# Substitutions in a nanobody against a Clostridium PilZ domain protein

The surface this nanobody covered on its target, a Clostridium PilZ domain protein, combined an arginine-rich loop, strands bearing hydrophobic and charged side chains, and a helix presenting a tryptophan.

Target sequence: MDIEQASKKIYDINNLNLNNLIVGEKFYFIKENNISSEGQIVTKYDNCFAVSIFSGQPNYKPVAVNEKVQFIIATKSSAFNCSSQVLGCKIEDGFQLAVLSIPEIANTIERRRDPRLQIVTAVDYYNLPPSADYKTISQVPSLYFKKMKKTFTIDISKSGINIVTYKEDTPPKDGIISLFLEEKLDILASVIRTDFDEVSNNCKTAYEFKDIKKDKWDMLNKFISEKLKNQ

Starting nanobody: QVQLQESGGGSVQAGGSLRLSCVASGSISGITMMDWYRQAPGKQRELVAGIYSFDAAEYGDFVKGRFTISRDNAKNTVYLQMDSLKPEDTAVYYCAALQIRDSDFGIRYWGHGTQVTVSS

Predicted complex (target, then binder):
Amino acid sequence: MDIEQASKKIYDINNLNLNNLIVGEKFYFIKENNISSEGQIVTKYDNCFAVSIFSGQPNYKPVAVNEKVQFIIATKSSAFNCSSQVLGCKIEDGFQLAVLSIPEIANTIERRRDPRLQIVTAVDYYNLPPSADYKTISQVPSLYFKKMKKTFTIDISKSGINIVTYKEDTPPKDGIISLFLEEKLDILASVIRTDFDEVSNNCKTAYEFKDIKKDKWDMLNKFISEKLKNQ
Amino acid sequence: QVQLQESGGGSVQAGGSLRLSCVASGSISGITMMDWYRQAPGKQRELVAGIYSFDAAEYGDFVKGRFTISRDNAKNTVYLQMDSLKPEDTAVYYCAALQIRDSDFGIRYWGHGTQVTVSS
Repeated sequence: MDIEQASKKIYDINNLNLNNLIVGEKFYFIKENNISSEGQIVTKYDNCFAVSIFSGQPNYKPVAVNEKVQFIIATKSSAFNCSSQVLGCKIEDGFQLAVLSIPEIANTIERRRDPRLQIVTAVDYYNLPPSADYKTISQVPSLYFKKMKKTFTIDISKSGINIVTYKEDTPPKDGIISLFLEEKLDILASVIRTDFDEVSNNCKTAYEFKDIKKDKWDMLNKFISEKLKNQ
Repeated sequence: QVQLQESGGGSVQAGGSLRLSCVASGSISGITMMDWYRQAPGKQRELVAGIYSFDAAEYGDFVKGRFTISRDNAKNTVYLQMDSLKPEDTAVYYCAALQIRDSDFGIRYWGHGTQVTVSS
């Protein structure tokens, strides 16, 4: 509920400074416009702060002393794209601890506009060959629908879906997803991110909708809205 | 890294029409939604219309069928057709784009705004 309300607000960030940082908040390093590592703020000092970074995560890239780093700090209502210099770091027992200088704000960042419904429900999917570049769901050959694998959702929004997927040898680009509400909703979607979970030996794959028929999207939108009211 | 340039604002008599355009340039891969917002003097910025990359559109309640958002993906351009304009539509209109960077976060970019003035 609070996250949904925060995602709809226009973010107005005056200044990010050490008083705005909260120990325990999530922290995301960015390399070459991609999130490289997730961590959290562990300590604040007068002129710097410290973060911890789990080295076992899929996208882990360590930082080095004197490196200029770019990162995202998320709060309950907003997020900041920032830069700092690494003042010191060490690696211990699966974590990298890094001390960073006072952040300089590059941009304000908005959490996703569309609230997510946390729901576990049956869904079918198939990741298309990387060479495929369909623009509409109607262009997708029917044979791919016959190849779909059964799985379940982690969360759904008006513009995306996060599901459990099987590990694949070739990174997928696009996929098709069939969601079963009042009727079958077929979605052409692009893969945003795939995270492998070694504990479950499964992947968590986030998709962004690329094409969905209007009447199906209206049904999905209604379903999400009704479920969010009852939560 | 994404630049948004609005055009098409101006002055018009009540009942008239305007068409706003917004062109996105720069590192535009991953833009999933483009929006129009407006802000009248002394009021908070409010959503006028938004459109997803898959052409689904949403409108603010005050629009009541008078405005239409559309996009041309080949030109990375979003349009706002405004018909039956009223003096209360007078505002600065801002283009915005949401670029997805992660499943949890996107970067929202804003244009500089274009003035729309509707005379009674």

All structures and outcomes here are computational predictions, and none was measured experimentally. Numbering is sequential along each chain, without an antibody scheme, and substituted residues always belong to the binder. Each variant was compared with the parent sequence, the best design up to that point.

## Asparagine in place of Ser53, lysine in place of Arg101, tryptophan in place of Asp104

Ser53 in CDR2 grazed target Glu208 and Phe209. In CDR3, Arg101 brushed target Asn33 and Ile35, and Asp104 formed a salt bridge with target Arg116. According to the structural model, the substitutions left binding essentially unaffected, and the parent sequence stayed.

Asn53 hydrogen-bonded to target Glu208, Lys101 lay against target Ile35, and Trp104 against target Ala74 and Arg111. These gains may have offset the lost salt bridge.

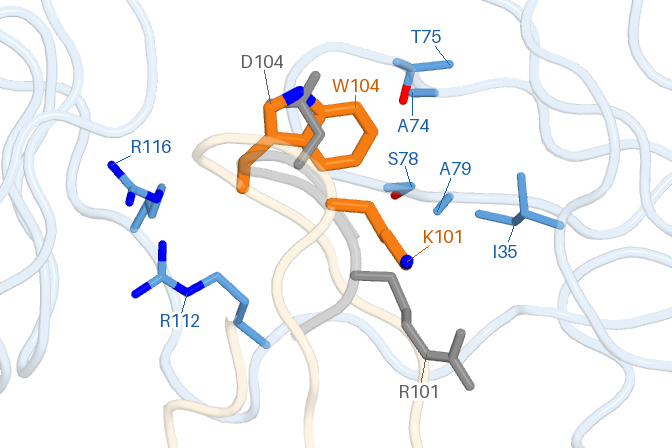
Tryptophan in place of Asp104 and lysine in place of Arg101 near target Ile35, Ala74 and Arg116, with old side chains gray, new ones orange and target residues blue. Here and below, any dashes link polar atoms that lie close in one sampled model; a bond that most other predictions lack is treated as absent in the text.

## Histidine in place of Gly30, arginine in place of Ile100

Gly30 in CDR1 had no lasting contact, while Ile100 in CDR3 rested on target Ile192. For this variant, predicted binding improved, and it became the parent sequence.

Arg100 kept the Ile192 contact and added a salt bridge to target Glu208, although binder Ser103 lost a backbone hydrogen bond to target Arg112. Arginine's long stem and charged tip suit such a mixed patch. His30 found no stable partner, making Arg100 the likelier contributor, though neither was tested alone.

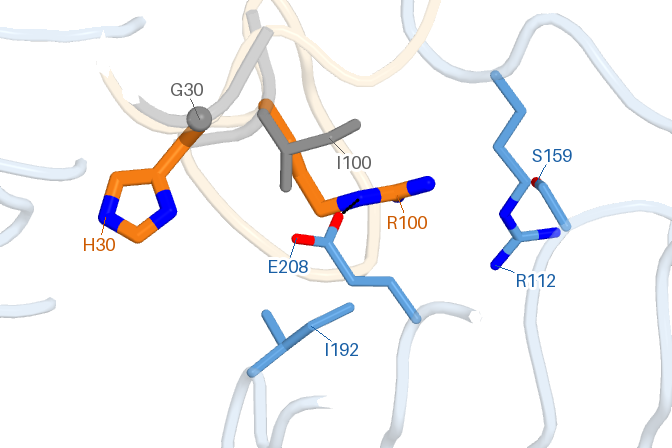
Arginine in place of Ile100 and histidine in place of Gly30, with target Ile192 and Glu208.

## Serine in place of Asp104, lysine in place of Phe105

Asp104 paired with target Arg112 and Arg116. Phe105 nestled among target Tyr28, Ala79, Ile109 and Arg111, bonding backbone to backbone with the last. Under these substitutions, predicted affinity moved sharply downward, and both were dropped.

The model could not place the binder reliably. Lysine plausibly suited this hydrophobic, arginine-flanked patch poorly, and removing the neighbouring acid may have compounded the problem.

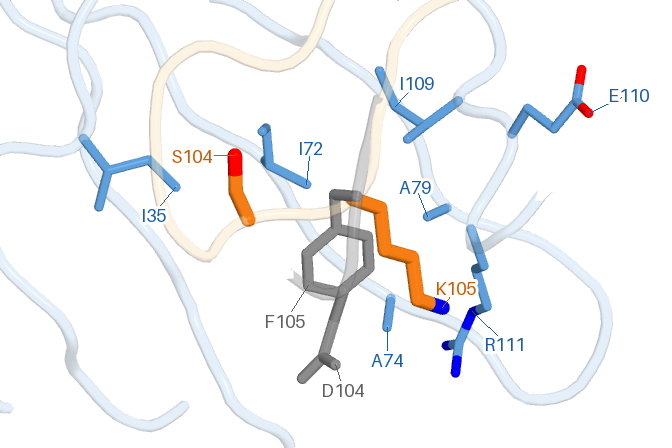
Lysine in place of Phe105 and serine in place of Asp104, laid onto the earlier pose near target Ala79, Ile109 and Arg111.

## Glutamate in place of Ser103, asparagine in place of Gly106

Ser103 made a backbone hydrogen bond to target Arg116, and the backbone of Gly106 paired with that of target Glu110. The substitutions were computed to be favorable for binding and entered the parent sequence.

Glu103 formed salt bridges with target Arg112 and Arg116 and touched target Ala206, while Asn106 preserved the backbone pairing. An acid reaching two arginines probably outweighed the loss of binder Asp102's bridge to target Arg193.

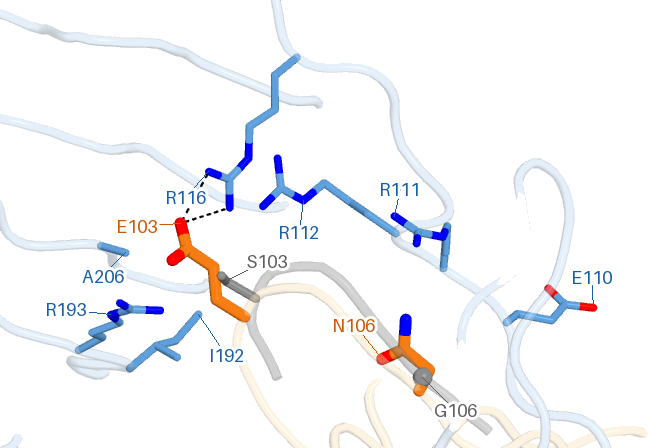
Glutamate in place of Ser103 and asparagine in place of Gly106, with target Glu110, Arg112 and Arg116.

## Tyrosine in place of Phe54, glycine in place of Asn106

Phe54 in CDR2 sat among target Ser159, Phe209, Ile212 and Trp217, and Asn106 held the backbone bond to target Glu110. So altered, the binder was predicted to bind far less readily, and the parent sequence stood.

No dependable arrangement of the complex emerged. Glycine had served at position 106 earlier, so suspicion fell mainly on Tyr54, whose hydroxyl may have been hard to accommodate in a largely nonpolar pocket.

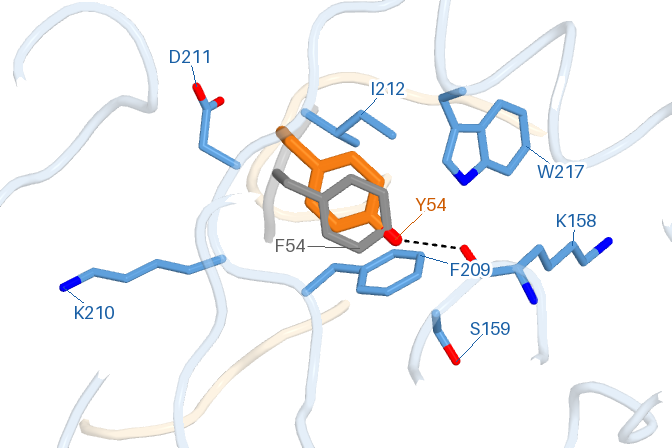
Tyrosine in place of Phe54, with target Phe209, Ile212 and Trp217.

## Phenylalanine in place of Tyr52, asparagine in place of Asp104

Tyr52 in CDR2 hydrogen-bonded to target Asp114 and leaned on target Ser159 and Trp217. Asp104 held target Arg112 by a salt bridge and a backbone bond. Once both were replaced, the modelled binder bound more loosely, and the variant was set aside.

Phe52 retained Ser159 and Trp217 but lost Asp114, and Asn104 offered Arg112 only a hydrogen bond. Either weakened polar interaction could have been responsible.

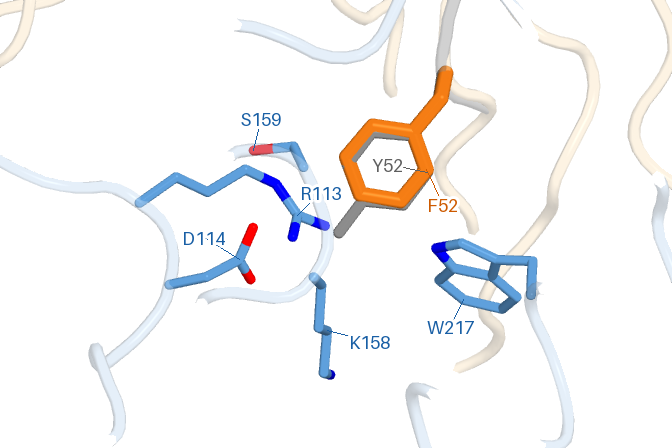
Phenylalanine in place of Tyr52, with the old binder laid onto the new pose near target Asp114, Ser159 and Trp217.

## Lysine in place of Arg100, tryptophan in place of Arg108

Arg100 touched target Ile192 and bridged to target Glu208. Arg108 in CDR3 paired with target Glu110 but lay near the like charge of target Arg113. According to the structural model, the substitutions decreased binding, so neither was kept.

The binder shifted, with Lys100 touching only Ile192 and Trp108 lying against Glu110 and Arg113. Both salt bridges vanished, along with contacts from binder Leu98, Arg101 and Asp104, which probably cost more than the new packing returned.

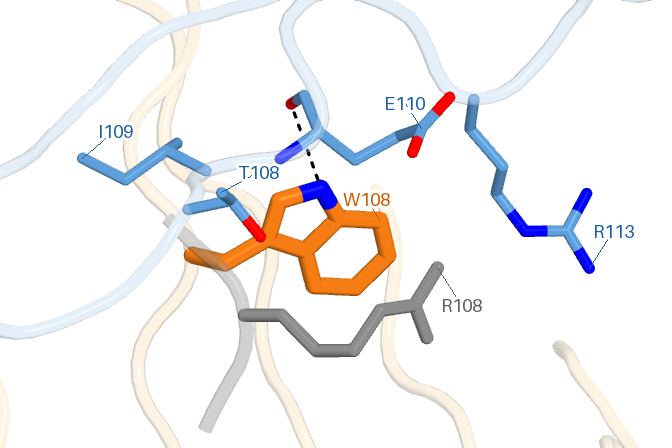
Tryptophan in place of Arg108, with target Glu110 and Arg113.

## Isoleucine in place of Ala57, isoleucine in place of Arg101, tyrosine in place of Asn106

Ala57 in CDR2 skimmed target Trp217, Arg101 hydrogen-bonded to the backbone of target Asn33, and Asn106 paired with the backbone of target Glu110. For this variant, binding probably improved in the model, and all three substitutions were carried forward.

Ile57 remained peripheral, but Ile101 settled against target Ile35 and Ile72. Tyr106 kept the backbone bond and added contact with target Arg112, while binder Phe54 gained target Lys210. Better nonpolar packing was a plausible explanation, without any one substitution being isolated.

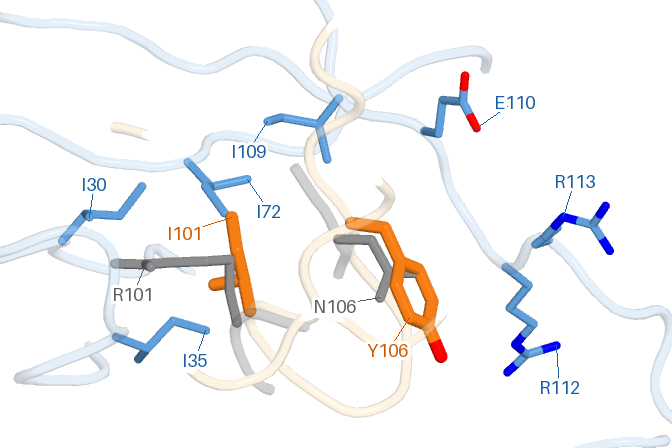
Tyrosine in place of Asn106 and isoleucine in place of Arg101, with target Ile35, Ile72, Glu110 and Arg112.

## Glycine in place of Asp102, glutamate in place of Asp104

Asp102 in CDR3 touched target Ile35 and again bridged to target Arg193, while Asp104 paired with target Arg112 and Arg116. Under these substitutions, computed affinity moved upward, giving a new parent sequence.

The new residues' own contacts did not explain this: Gly102 only grazed target Tyr28 and Ile192, and Glu104 target Arg111. The binder repositioned, however. Its Met33 and Asp35 now packed against target Arg112, its contacts from Met33 and Glu58 to target Arg113 disappeared, and Tyr52 lost its bond to target Asp114. Glycine's flexibility may have let CDR3 settle differently.

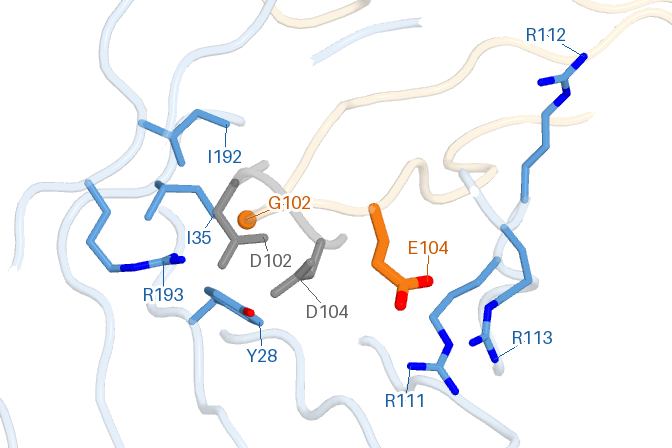
Glutamate in place of Asp104 and glycine in place of Asp102, with target Tyr28, Arg111, Arg112 and Arg193.

## Alanine in place of Ile101, isoleucine in place of Tyr106

Ile101 now rested on target Tyr28 and Ile35, and Tyr106 among target Ile72, Ala79, Ile109 and Arg111. The pair of substitutions was predicted to be unfavorable for binding and was discarded.

Ala101 made only glancing contacts, and Ile106 just a backbone bond to target Glu110. The pose moved, separating binder Met33 and Asp35 from target Arg112. The smaller side chains apparently left the hydrophobic patch underfilled, despite new hydrogen bonds elsewhere.

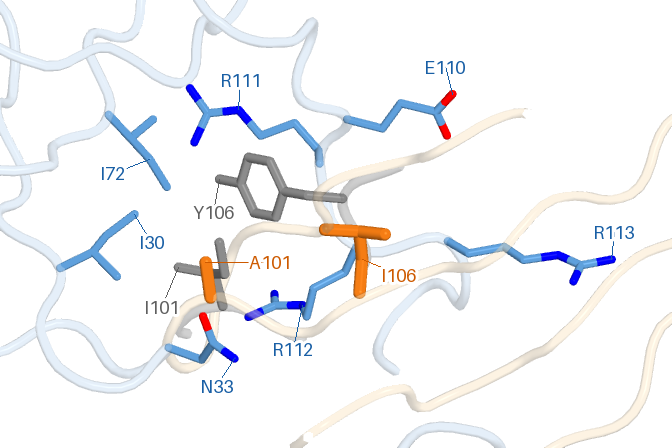
Isoleucine in place of Tyr106 and alanine in place of Ile101, with target Ile72, Glu110 and Arg111.

## Glycine in place of Ala56, serine in place of Arg108

Ala56 in CDR2 lay against target Trp217, while Arg108 now only brushed target Asn33 and Ile109. Carrying these substitutions, the binder was expected to bind much as before, and the parent sequence remained.

Gly56 scarcely reached Trp217, and Ser108 had no persistent partner. Both positions seemed to contribute little in this pose.

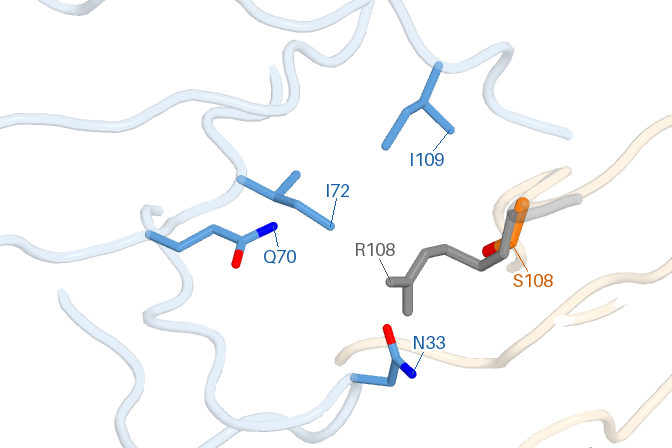
Serine in place of Arg108, with target Asn33 and Ile109.

## Aspartate in place of Glu58, serine in place of Arg108

Glu58 in CDR2 formed salt bridges with target Arg112 and Lys158, and Arg108 lay at the interface's edge. With both replaced, the modelled binder bound about as tightly as before, so nothing was carried forward.

Asp58 kept both bridges, though near the like charge of target Asp114, and Ser108 skimmed target Ile109. Retaining the charge apparently mattered more than side-chain length at position 58.

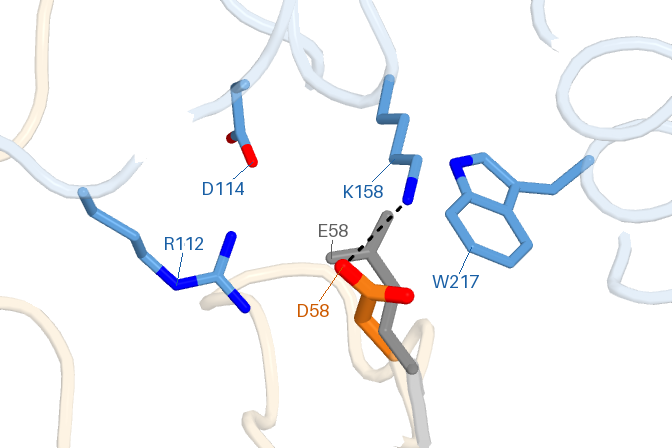
Aspartate in place of Glu58, with target Arg112, Asp114 and Lys158.

## Glycine in place of Asp55, aspartate in place of Glu58

Asp55 in CDR2 had no regular partner, whereas Glu58 bridged target Arg112 and Lys158. According to the structural model, binding was largely unaffected, and the parent sequence was retained.

Gly55 likewise stayed clear of the target, and Asp58 preserved both bridges. Binder Tyr52 traded packing on target Trp217 for a hydrogen bond to target Asp114, perhaps an even exchange.

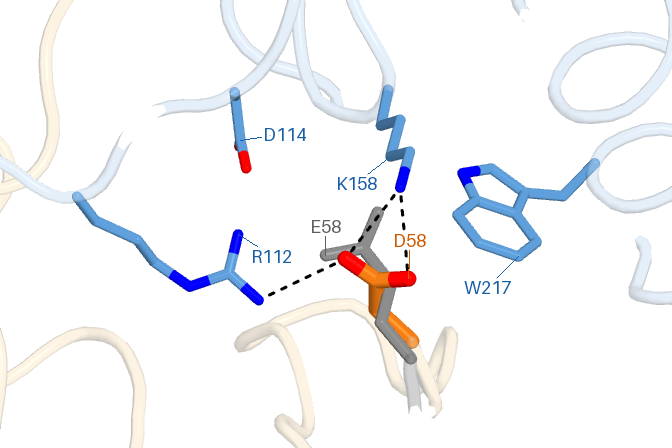
Aspartate in place of Glu58, beside target Arg112, Lys158 and Trp217.

## Phenylalanine in place of Ile57, threonine in place of Glu58, threonine in place of Arg108

Ile57 grazed target Trp217, Glu58 paired with target Arg112 and Lys158, and Arg108 brushed target Asn33 and Ile109. For this variant, predicted binding deteriorated, and it was not kept.

Phe57 stayed marginal and Thr108 made no lasting contact. Thr58 managed only a hydrogen bond to Lys158, and binder Arg100 lost one to target Ser159. Since aspartate at 58 and serine at 108 had been tolerated, the missing negative charge was the likeliest cause.

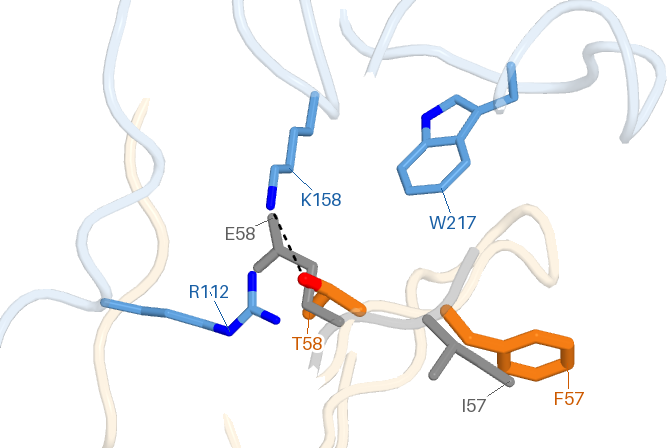
Threonine in place of Glu58 and phenylalanine in place of Ile57, with target Arg112, Lys158 and Trp217.

## Glycine in place of Ala56, aspartate in place of Glu58

Ala56 contacted target Trp217, and Glu58 held target Arg112 and Lys158. Under these substitutions, computed affinity hardly moved, leaving the parent sequence in place.

Gly56 loosened the Trp217 contact, but Asp58 maintained both salt bridges, consistent with either acid serving there.

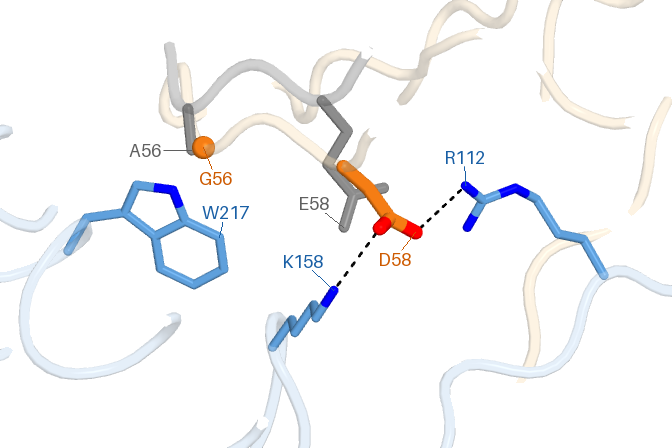
Aspartate in place of Glu58 and glycine in place of Ala56, with target Arg112, Lys158 and Trp217.

## The resulting design and what the target favored

The best design carried His30, Ile57, Arg100, Ile101, Gly102, Glu103, Glu104 and Tyr106. Its interface was modelled with confidence, and it was predicted to bind far better than the starting nanobody.

Final sequence: QVQLQESGGGSVQAGGSLRLSCVASGSISHITMMDWYRQAPGKQRELVAGIYSFDAIEYGDFVKGRFTISRDNAKNTVYLQMDSLKPEDTAVYYCAALQRIGEEFYIRYWGHGTQVTVSS

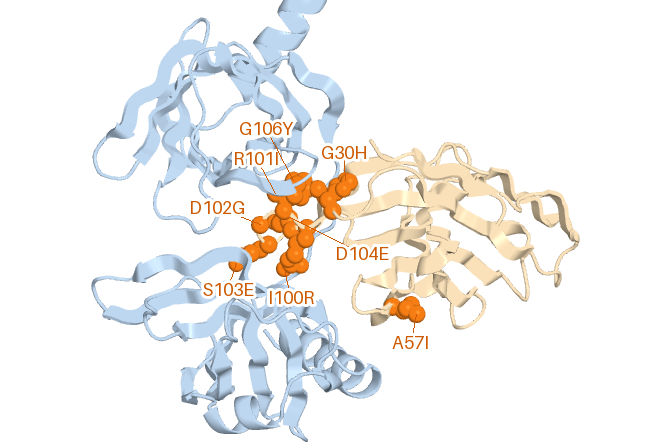
The whole final complex, with the target pale blue, the binder pale orange and side chains that differ from the start as orange spheres.

The predictions favored nonpolar bulk at two sites. Binder Phe54, flanked by Tyr52, covered the target pocket around Phe209, Ile212 and Trp217. Binder Ile101 and Tyr106 covered the target patch around Tyr28, Ile35, Ile72 and Ile109.

Around these, they favored matched charges: arginine at binder position 100 for target Asp114 and Glu208, either acid at 58 for target Arg112 and Lys158, binder Asp35 for target Arg112, and glutamate at 103, which ended up beside target Arg193. Binder Phe105 and Ile107 paired their backbones with target Arg112 and Glu110, in a pose that arrived with Gly102 and Glu104. Binder positions 55, 56 and 108 tolerated small residues in that pose.

Since substitutions always came in groups, the warnings are inferences. The predictions argued against adding a hydroxyl at binder position 54 or removing one at 52, putting lysine at 100 or 105, shrinking 101 and 106 together, and neutralizing 58.